The target is an integrase from Actinomycetes, and the sequence shown may be just one of its domains; the binder is a nanobody, a single antibody domain, and residues in each chain are numbered sequentially from its first residue, not by an antibody scheme.

Target sequence: MTLAVVRNLSSSQALRTPQDVEDFEQEIVDQYALSMAAAGLTDGHITTSRAAVVEFARSLPVPLWSASCDDADRFLVELRRSGRCGSHTLATKTALLARFYDFVIVR

Starting binder sequence: QVQLVESGGGLVQAGGSLRLSCAASGSISGIFLMGWYRQAPGKQRELVAVINSRGNTKYADSVEGRSTISSDNAKNTVYLQLSSLKPEDTAVYYCNALKSEGFRRGDTYSYWGQGTQVTVSS

In silico complex, binder last:
Amino acid sequence: MTLAVVRNLSSSQALRTPQDVEDFEQEIVDQYALSMAAAGLTDGHITTSRAAVVEFARSLPVPLWSASCDDADRFLVELRRSGRCGSHTLATKTALLARFYDFVIVR
Amino acid sequence: QVQLVESGGGLVQAGGSLRLSCAASGSISGIFLMGWYRQAPGKQRELVAVINSRGNTKYADSVEGRSTISSDNAKNTVYLQLSSLKPEDTAVYYCNALKSEGFRRGDTYSYWGQGTQVTVSS
């Protein structure tokens, strides 16, 4: 499943309500979790990666598949401004988001 | 809280088969991934097989073609069928479940069973 395919589905009858959109976001993230497990990543890494994606999703006015690089940059800037996130943690979240979107695009 | 109970381990001759079971109980709503892992003495814990709530499965290369993971949602139980067992399959087998309270809630929980020993004699 690619990002373009997901966006085309959002213009179809399958994604008509906010709940339908959230359910499909859940499915994408759950497929990502399956792929991480298959690659041998630990349950801790999977839970941390999923948490980062969900935290990003909460910051968005759009579905995950509609997010832009500007949305990701804005999220990371706001996270840095909050003062709750050190430079190492910010770099980790950046990498986790990048890996998630690599997964979505390739699929 | 989720409680996972493994069963079905034991001693088996090389070439034999076993079916492992993992029964989930407690607050099981929101489990989105369950899997089997194993740890042999002196080795790191490694994936055997995983299954998601939609029935999609993945297997470690070392057991692909010799294992089947499946679920019985009515019993909240996940099974691992192992066949053509080899001495290198000797390990403690652990069940794992990942749970989320909802997509936008942010928290994901990991639960482990106590493990069941599988010993394959030559």

Every structure and every gain or loss of binding described here is computed by a model, not measured at the bench.

The first variant carries the substitution L98T, and it likely makes the binder far looser than the incumbent, meaning the best design so far, which at this point is the starting nanobody. Leu98 sits in the third binding loop (CDR3), where its side chain rests against the target's Ile46. With threonine there, the model does not settle on a placement it trusts, so no replacement contacts can be read. A plausible reason is that threonine is smaller and more polar than leucine, and so a poorer partner for a greasy isoleucine. The incumbent keeps Leu98.

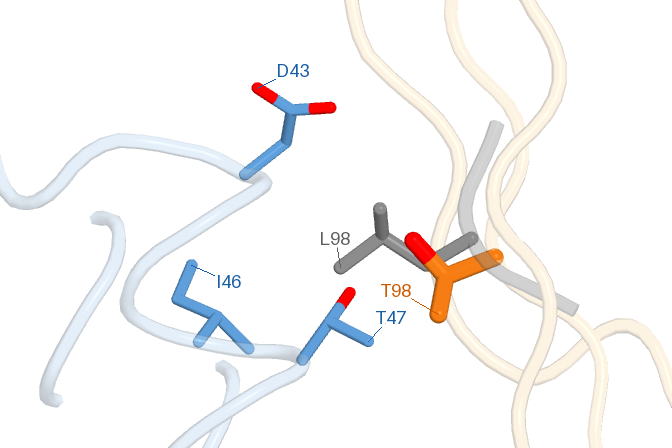
L98T in close-up, with the old side chain in gray, the new one in orange and the target's Asp43, Ile46 and Thr47 in blue. The close-ups each come from a single predicted structure, whose polar contacts are dashed; only those that persist from model to model count as bonds in the text.

Next comes S110A, also in CDR3. Scoring of this substitution against the target places it far below the incumbent, as a prediction. In the incumbent, the binder's Ser110 hydrogen-bonds to the target's Asp43 and lies snugly against it. Alanine is nearly the same size but has no hydroxyl group, so it cannot make a side-chain hydrogen bond. Losing that polar link to a charged residue probably matters here, although the variant's own pose is too uncertain to show what takes its place. Ser110 stays.

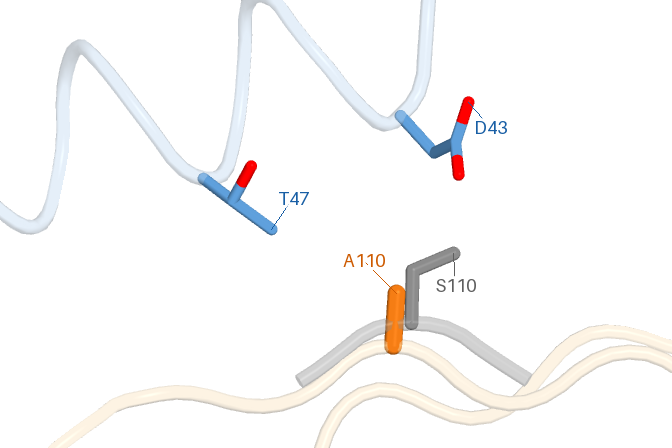
S110A in close-up, with the target's Asp43 and Thr47.

The third variant tests L33I, in the first binding loop (CDR1). As a result of this substitution, affinity is predicted to decrease, plainly but less drastically than in the two variants before it. The binder's Leu33 nestles against the target's Leu34. Isoleucine is just as greasy and has the same number of atoms, so a loss of hydrophobic character cannot be the explanation. The difference is shape: isoleucine branches closer to the backbone, and that may fit less well beside Leu34. The model gives no dependable pose to confirm it. The incumbent is unchanged.

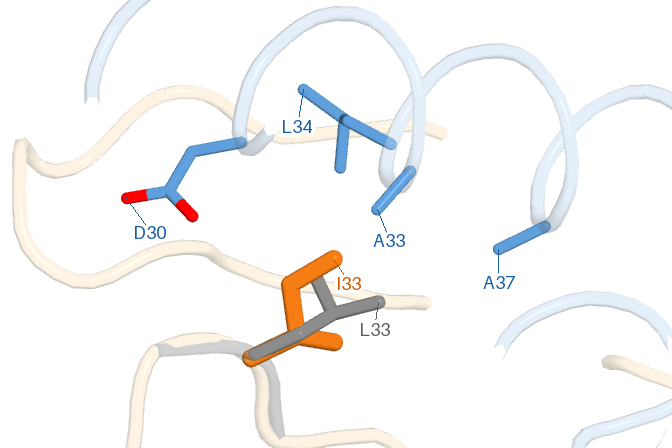
L33I in close-up, with the target's Asp30, Ala33, Leu34 and Ala37.

One position earlier in CDR1, the substitution is F32H. If this variant is tested, it should come out far behind the incumbent. Phe32 lies across the target's Asp30, Ala33 and Arg50, a mixed patch in which a broad aromatic ring can cover both a small greasy residue and the flanks of charged ones. Histidine keeps an aromatic ring, but a smaller and more polar one, which probably covers this patch less well. No trustworthy placement emerges for the histidine, so its contacts remain unknown. Phe32 is retained.

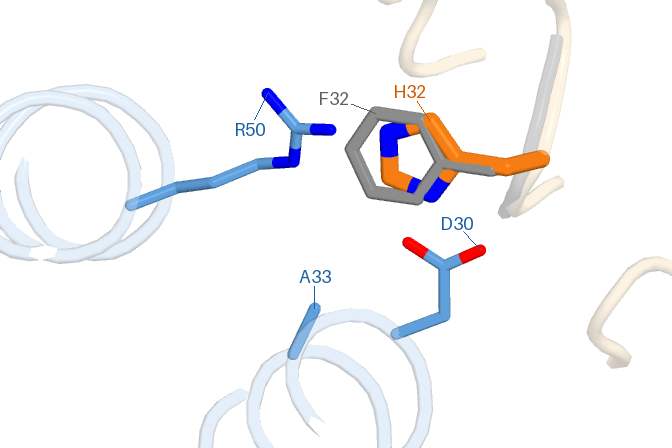
F32H laid onto the earlier design's pose, with the target's Asp30, Ala33 and Arg50.

The following variant returns to CDR3 with L98V. As a result of this substitution, much of the affinity toward the target is predicted to be lost. Threonine at this position brought in polarity as well as a smaller size; valine stays fully hydrophobic and is only one carbon shorter than leucine. The outcome is still a large loss, which suggests that reach matters beside the target's Ile46, and not just greasiness. Once again the modelled pose is too unsure to list new contacts. Leu98 remains in the incumbent.

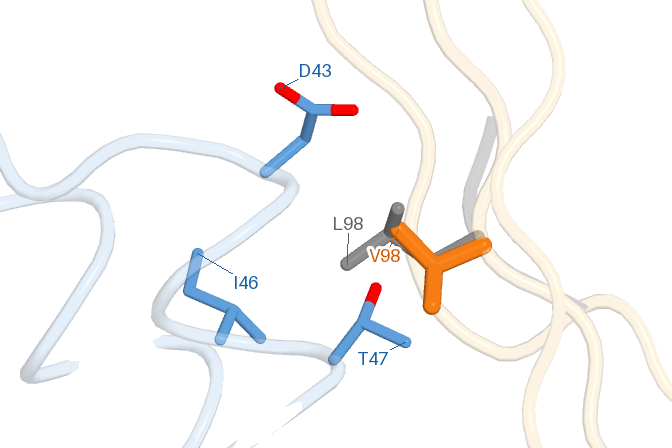
L98V in close-up, with the target's Asp43, Ile46 and Thr47.

Near the start of CDR3, the substitution is N96G. Swapped into the incumbent, this change is predicted to impair binding to the target severely. Yet Asn96 makes only glancing contact with the target's Asp43, so direct contacts do not account for a loss of this size. Glycine has no side chain and makes a backbone more flexible, so the damage may arise within the binder, through a loop that holds its shape less well. That is an inference, as the variant's pose is not reliable. Asn96 is kept.

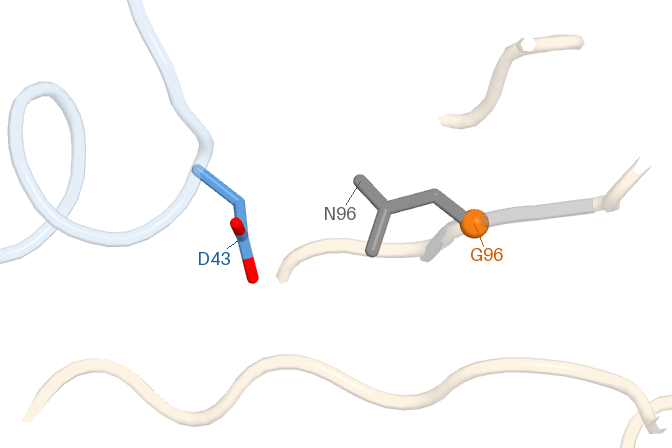
N96G laid onto the earlier design's pose, with the target's Asp43.

F32L comes next, and it likely makes the binder far looser than the incumbent. Phe32 still covers the target's Asp30, Ala33 and Arg50 before the change. Histidine kept a ring but added polarity; leucine does the reverse, staying greasy but giving up the ring. Both are predicted to lose heavily, so this spot seems to call for a side chain that is aromatic and hydrophobic at once. The model offers no firm pose for the leucine, and the incumbent goes forward as it was.

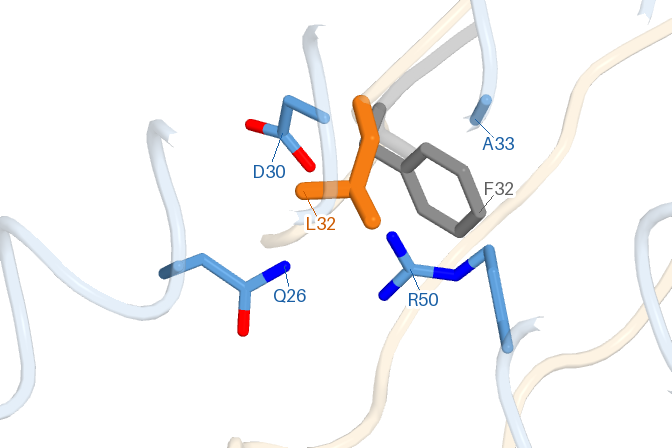
F32L in close-up, with the target's Gln26, Asp30, Ala33 and Arg50.

The next variant carries S100A, in the middle of CDR3. Scoring of this substitution against the target places it above the incumbent, a plain predicted gain. The contacts alone would not lead a reader to expect this. Ser100 hydrogen-bonds to the target's Arg50, while Ala100 only brushes against it. Elsewhere, the binder's Thr108 also gives up a hydrogen bond to Arg50, and Phe103 no longer reaches Leu64. Nothing in the list of contacts explains the improvement, and it is best left as an open question. S100A is carried forward, so the incumbent now has Ala100.

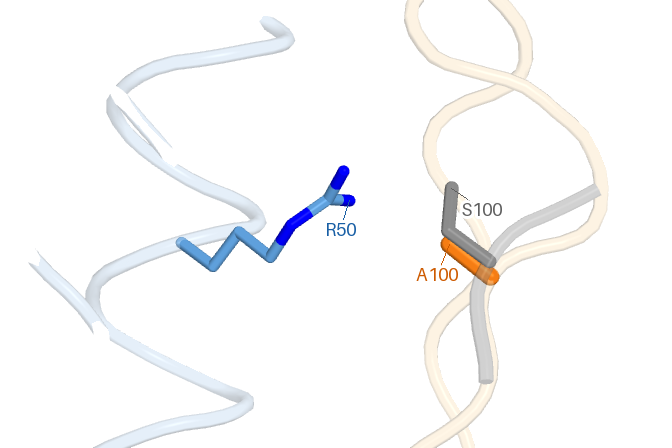
S100A in close-up, with the target's Arg50.

On this new background, position 32 is varied again, with F32Q. As a result, affinity is predicted to decrease sharply. In the updated incumbent, Phe32 rests on the target's Ala33 and Arg50. Glutamine is long enough to reach across some of that surface, but it is polar and has no ring, so it probably makes a poor cover for the greasy part of the patch. The result agrees with those for histidine and leucine, and here too the model finds no pose it can stand behind. Phe32 stays.

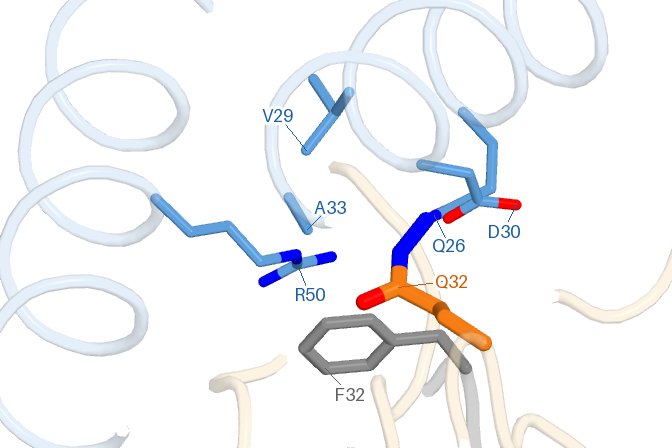
F32Q in close-up, with the target's Gln26, Val29, Asp30, Ala33 and Arg50.

The second binding loop (CDR2) is the site of V50F. If this variant is tested, it should come out far behind the incumbent. Val50 is a compact side chain that fits against the target's Leu34 and Ala37. Phenylalanine is also hydrophobic, so the chemistry still matches, but it is much larger. The likeliest reading is that the space beside these two residues suits a small side chain and cannot easily take in a ring. The variant's pose is not dependable enough to show where the ring would go. Val50 is retained.

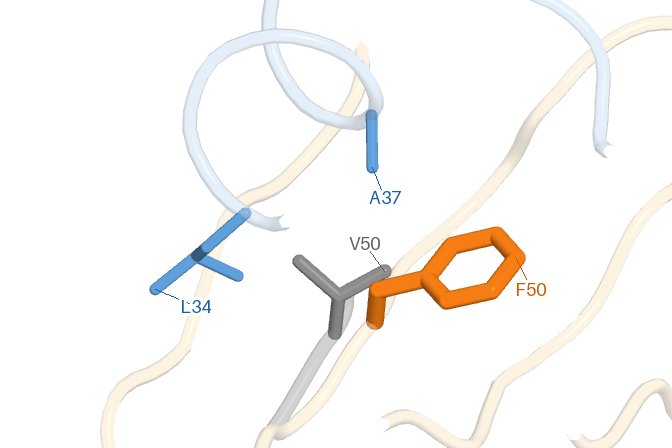
V50F in close-up, with the target's Leu34 and Ala37.

Also in CDR2, the substitution K58L is tried. As a result, affinity toward the target is predicted to be lost to a large degree. On paper the exchange looks reasonable: Lys58 lies along the target's Leu34 and Ala38, two hydrophobic residues that a leucine might be expected to suit. Lysine, however, pairs a long greasy stem with a charged tip, and leucine is shorter and carries no charge. The contacts do not show which of these differences matters, and the model provides no firm pose for the variant. The incumbent keeps Lys58.

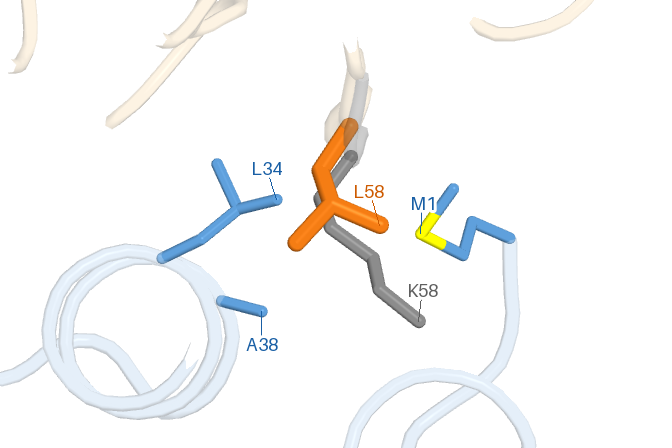
K58L in close-up, with the target's Met1, Leu34 and Ala38.

Toward the end of CDR3 the substitution is Y109W. Swapped into the incumbent, this change is predicted to impair binding to the target greatly. Tyr109 has only a faint contact with the target's Thr47, so there is little at the interface for the change to disrupt, and the contacts leave the size of the loss unexplained. Tryptophan is bulkier than tyrosine and lacks its hydroxyl group, either of which could disturb the binder's own loop, but with no reliable pose this is only a possibility. Tyr109 stays.

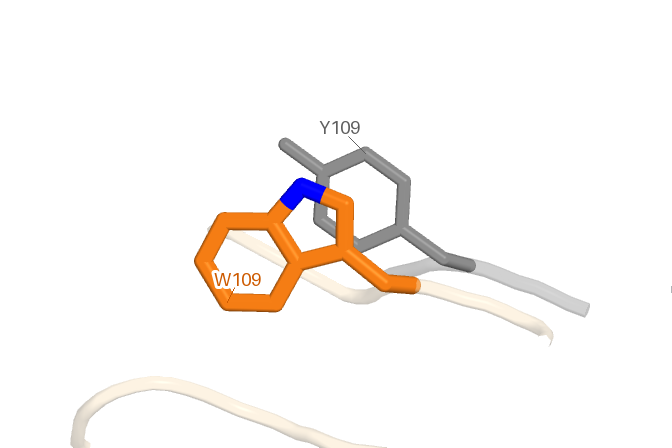
Y109W in close-up, with no target residue near enough to be drawn.

The same position is then given a charged side chain, Y109R. This substitution likely makes a looser binder than the incumbent, a plain loss but a smaller one than tryptophan's. Arginine is long and positively charged, yet it finds no lasting partner on the target. As before, Tyr109 contributes too little direct contact to explain the drop. Two very different replacements both lose, which hints that tyrosine does its work inside the nanobody, perhaps by supporting the loop. The incumbent is unchanged.

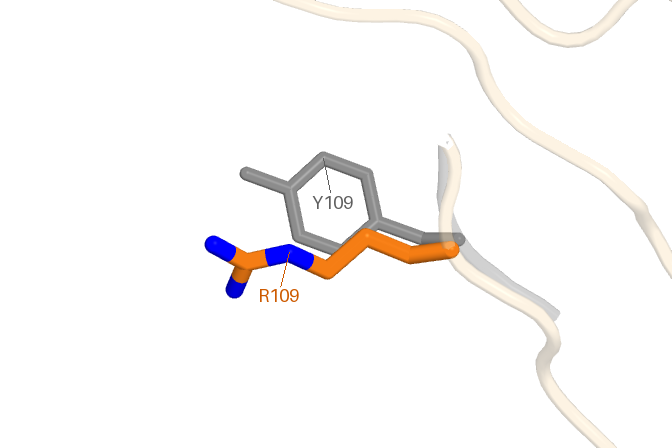
Y109R in close-up, with no target residue near enough to be drawn.

F103W exchanges one large aromatic residue for another near the middle of CDR3. Scoring of this substitution against the target places it level with the incumbent, as a prediction. Phe103 sits among the target's Glu22, Glu25, Gln26, Val29, Val54 and Ala57. Trp103 holds on to most of these, giving up Ala57 but reaching Leu64 and adding a hydrogen bond to Glu25. Since both side chains are broad, hydrophobic rings, it makes sense that either can fill this site, and the extra hydrogen bond brings no visible advantage. With no predicted gain, the variant is set aside and Phe103 remains.

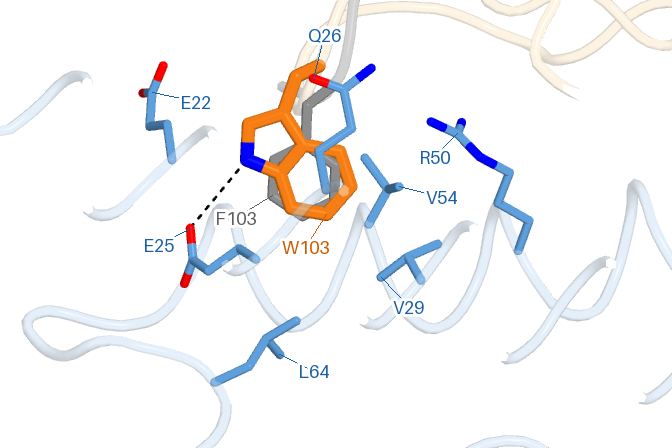
F103W in close-up, with the target's Glu22, Glu25, Gln26, Val29, Arg50, Val54 and Leu64.

Still in CDR3, the next substitution is G106T. As a result, affinity is predicted to increase, by a plain margin. Gly106 has no side chain and only grazes the target's Ala51, Val54 and Arg58. Thr106 settles against Ala51, Val54 and Glu55, and its added methyl group probably suits the small hydrophobic residues there. The neighboring backbone shifts its bonds too: Arg105 gains a backbone hydrogen bond to the target's Arg50, while Arg104 loses its own to Arg58. G106T is carried forward, so the incumbent now has Ala100 and Thr106.

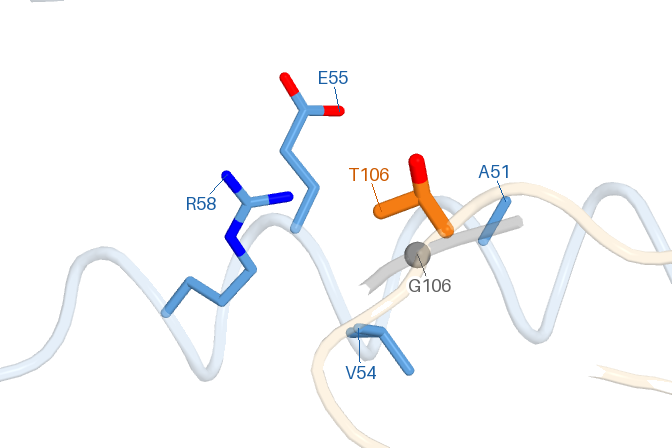
G106T in close-up, with the target's Ala51, Val54, Glu55 and Arg58.

In CDR2, the substitution N52T follows. If this variant is tested, it should come out ahead of the incumbent, again by a plain margin. Asn52 lies near the target's Asp30, Gln31 and Leu34 but makes only light contact with them. Thr52 rests firmly against Leu34, and the binder's Phe32 regains its contact with Asp30. Threonine is less polar than asparagine and has a methyl group, which probably makes it a better neighbor for leucine. N52T is carried forward, joining S100A and G106T in the incumbent.

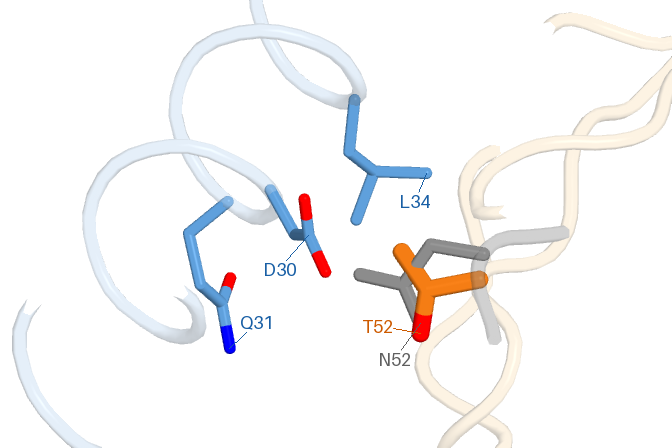
N52T in close-up, with the target's Asp30, Gln31 and Leu34.

Position 32 is varied once more, with F32D. As a result, affinity toward the target is predicted to be lost, and by a large margin. Phe32 now covers the target's Asp30 and Arg50. Aspartate is small and negatively charged; it might be drawn to Arg50, but it would also face the like charge of Asp30, and it offers no ring to spread over either. As with the other replacements here, the missing hydrophobic ring is the simplest explanation, though no firm pose is available to check it. Phe32 stays.

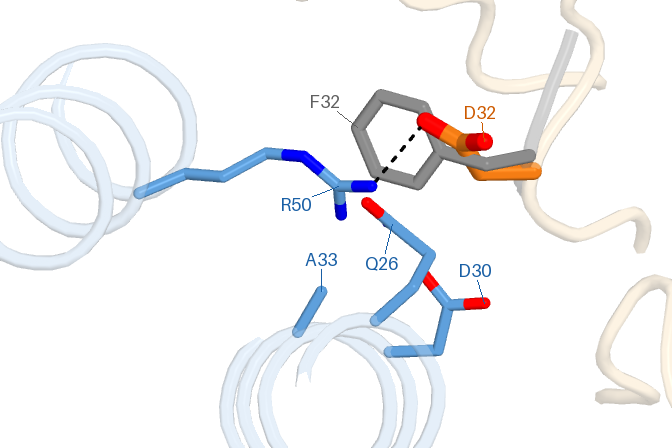
F32D in close-up, with the target's Gln26, Asp30, Ala33 and Arg50.

The overall best is therefore the starting nanobody with S100A/G106T/N52T, predicted to bind far better than the start.

Final binder sequence: QVQLVESGGGLVQAGGSLRLSCAASGSISGIFLMGWYRQAPGKQRELVAVITSRGNTKYADSVEGRSTISSDNAKNTVYLQLSSLKPEDTAVYYCNALKAEGFRRTDTYSYWGQGTQVTVSS

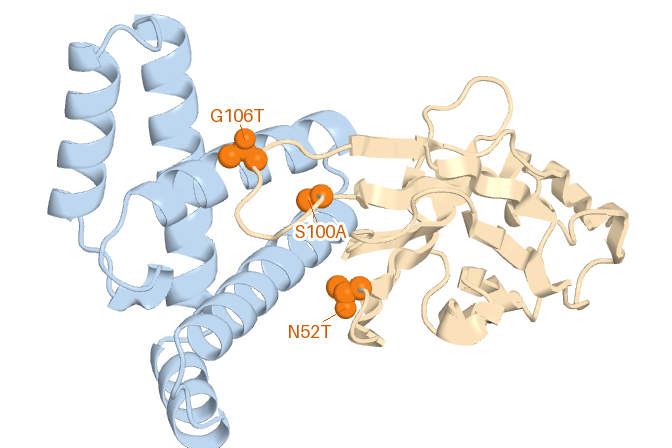
The whole final complex, with the target in pale blue, the binder in pale orange and the side chains that differ from the start as orange spheres.

Taken together, the predictions favor a binder that lays a hydrophobic core over the target's helices and ties down its edges with polar and charged contacts. Position 32 wants phenylalanine, over Asp30 and Arg50: histidine, leucine, glutamine and aspartate all lose heavily, so a substitute that is small, polar or without a ring is best avoided. Position 98 wants leucine against Ile46, since even valine falls well short. Position 33 favors leucine over isoleucine beside Ala33 and Leu34, and position 50 favors compact valine over phenylalanine beside Leu34 and Ala37. Position 103 needs a large aromatic side chain among Glu22, Glu25, Gln26, Val29, Val54 and Ala57, and phenylalanine and tryptophan serve equally well.

Among the polar positions, Ser110 should keep its hydrogen bond to Asp43, a residue that the binder's Trp112 also bonds to. Arg54 and Arg104 form salt bridges with the target's Glu27 and Glu22, which makes positive charge a sensible match for this acidic edge, although neither arginine has been varied. Threonine is favored at positions 52 and 106, where a modest side chain with a methyl group meets Leu34 in one case and Ala51 and Val54 in the other. Alanine is favored at position 100 despite the lost hydrogen bond to Arg50, a reminder that counting bonds does not always predict the result.

Some advice rests on outcomes alone. Lys58 is better kept than replaced with leucine, even though it sits near the like charge of the target's Arg107. Asn96 and Tyr109 hardly meet the target, yet the replacements tried there, glycine at 96 and tryptophan or arginine at 109, are all predicted to weaken binding. Residues that seem idle at the interface may still be holding the loop in shape, and they deserve the same caution as those that touch the target.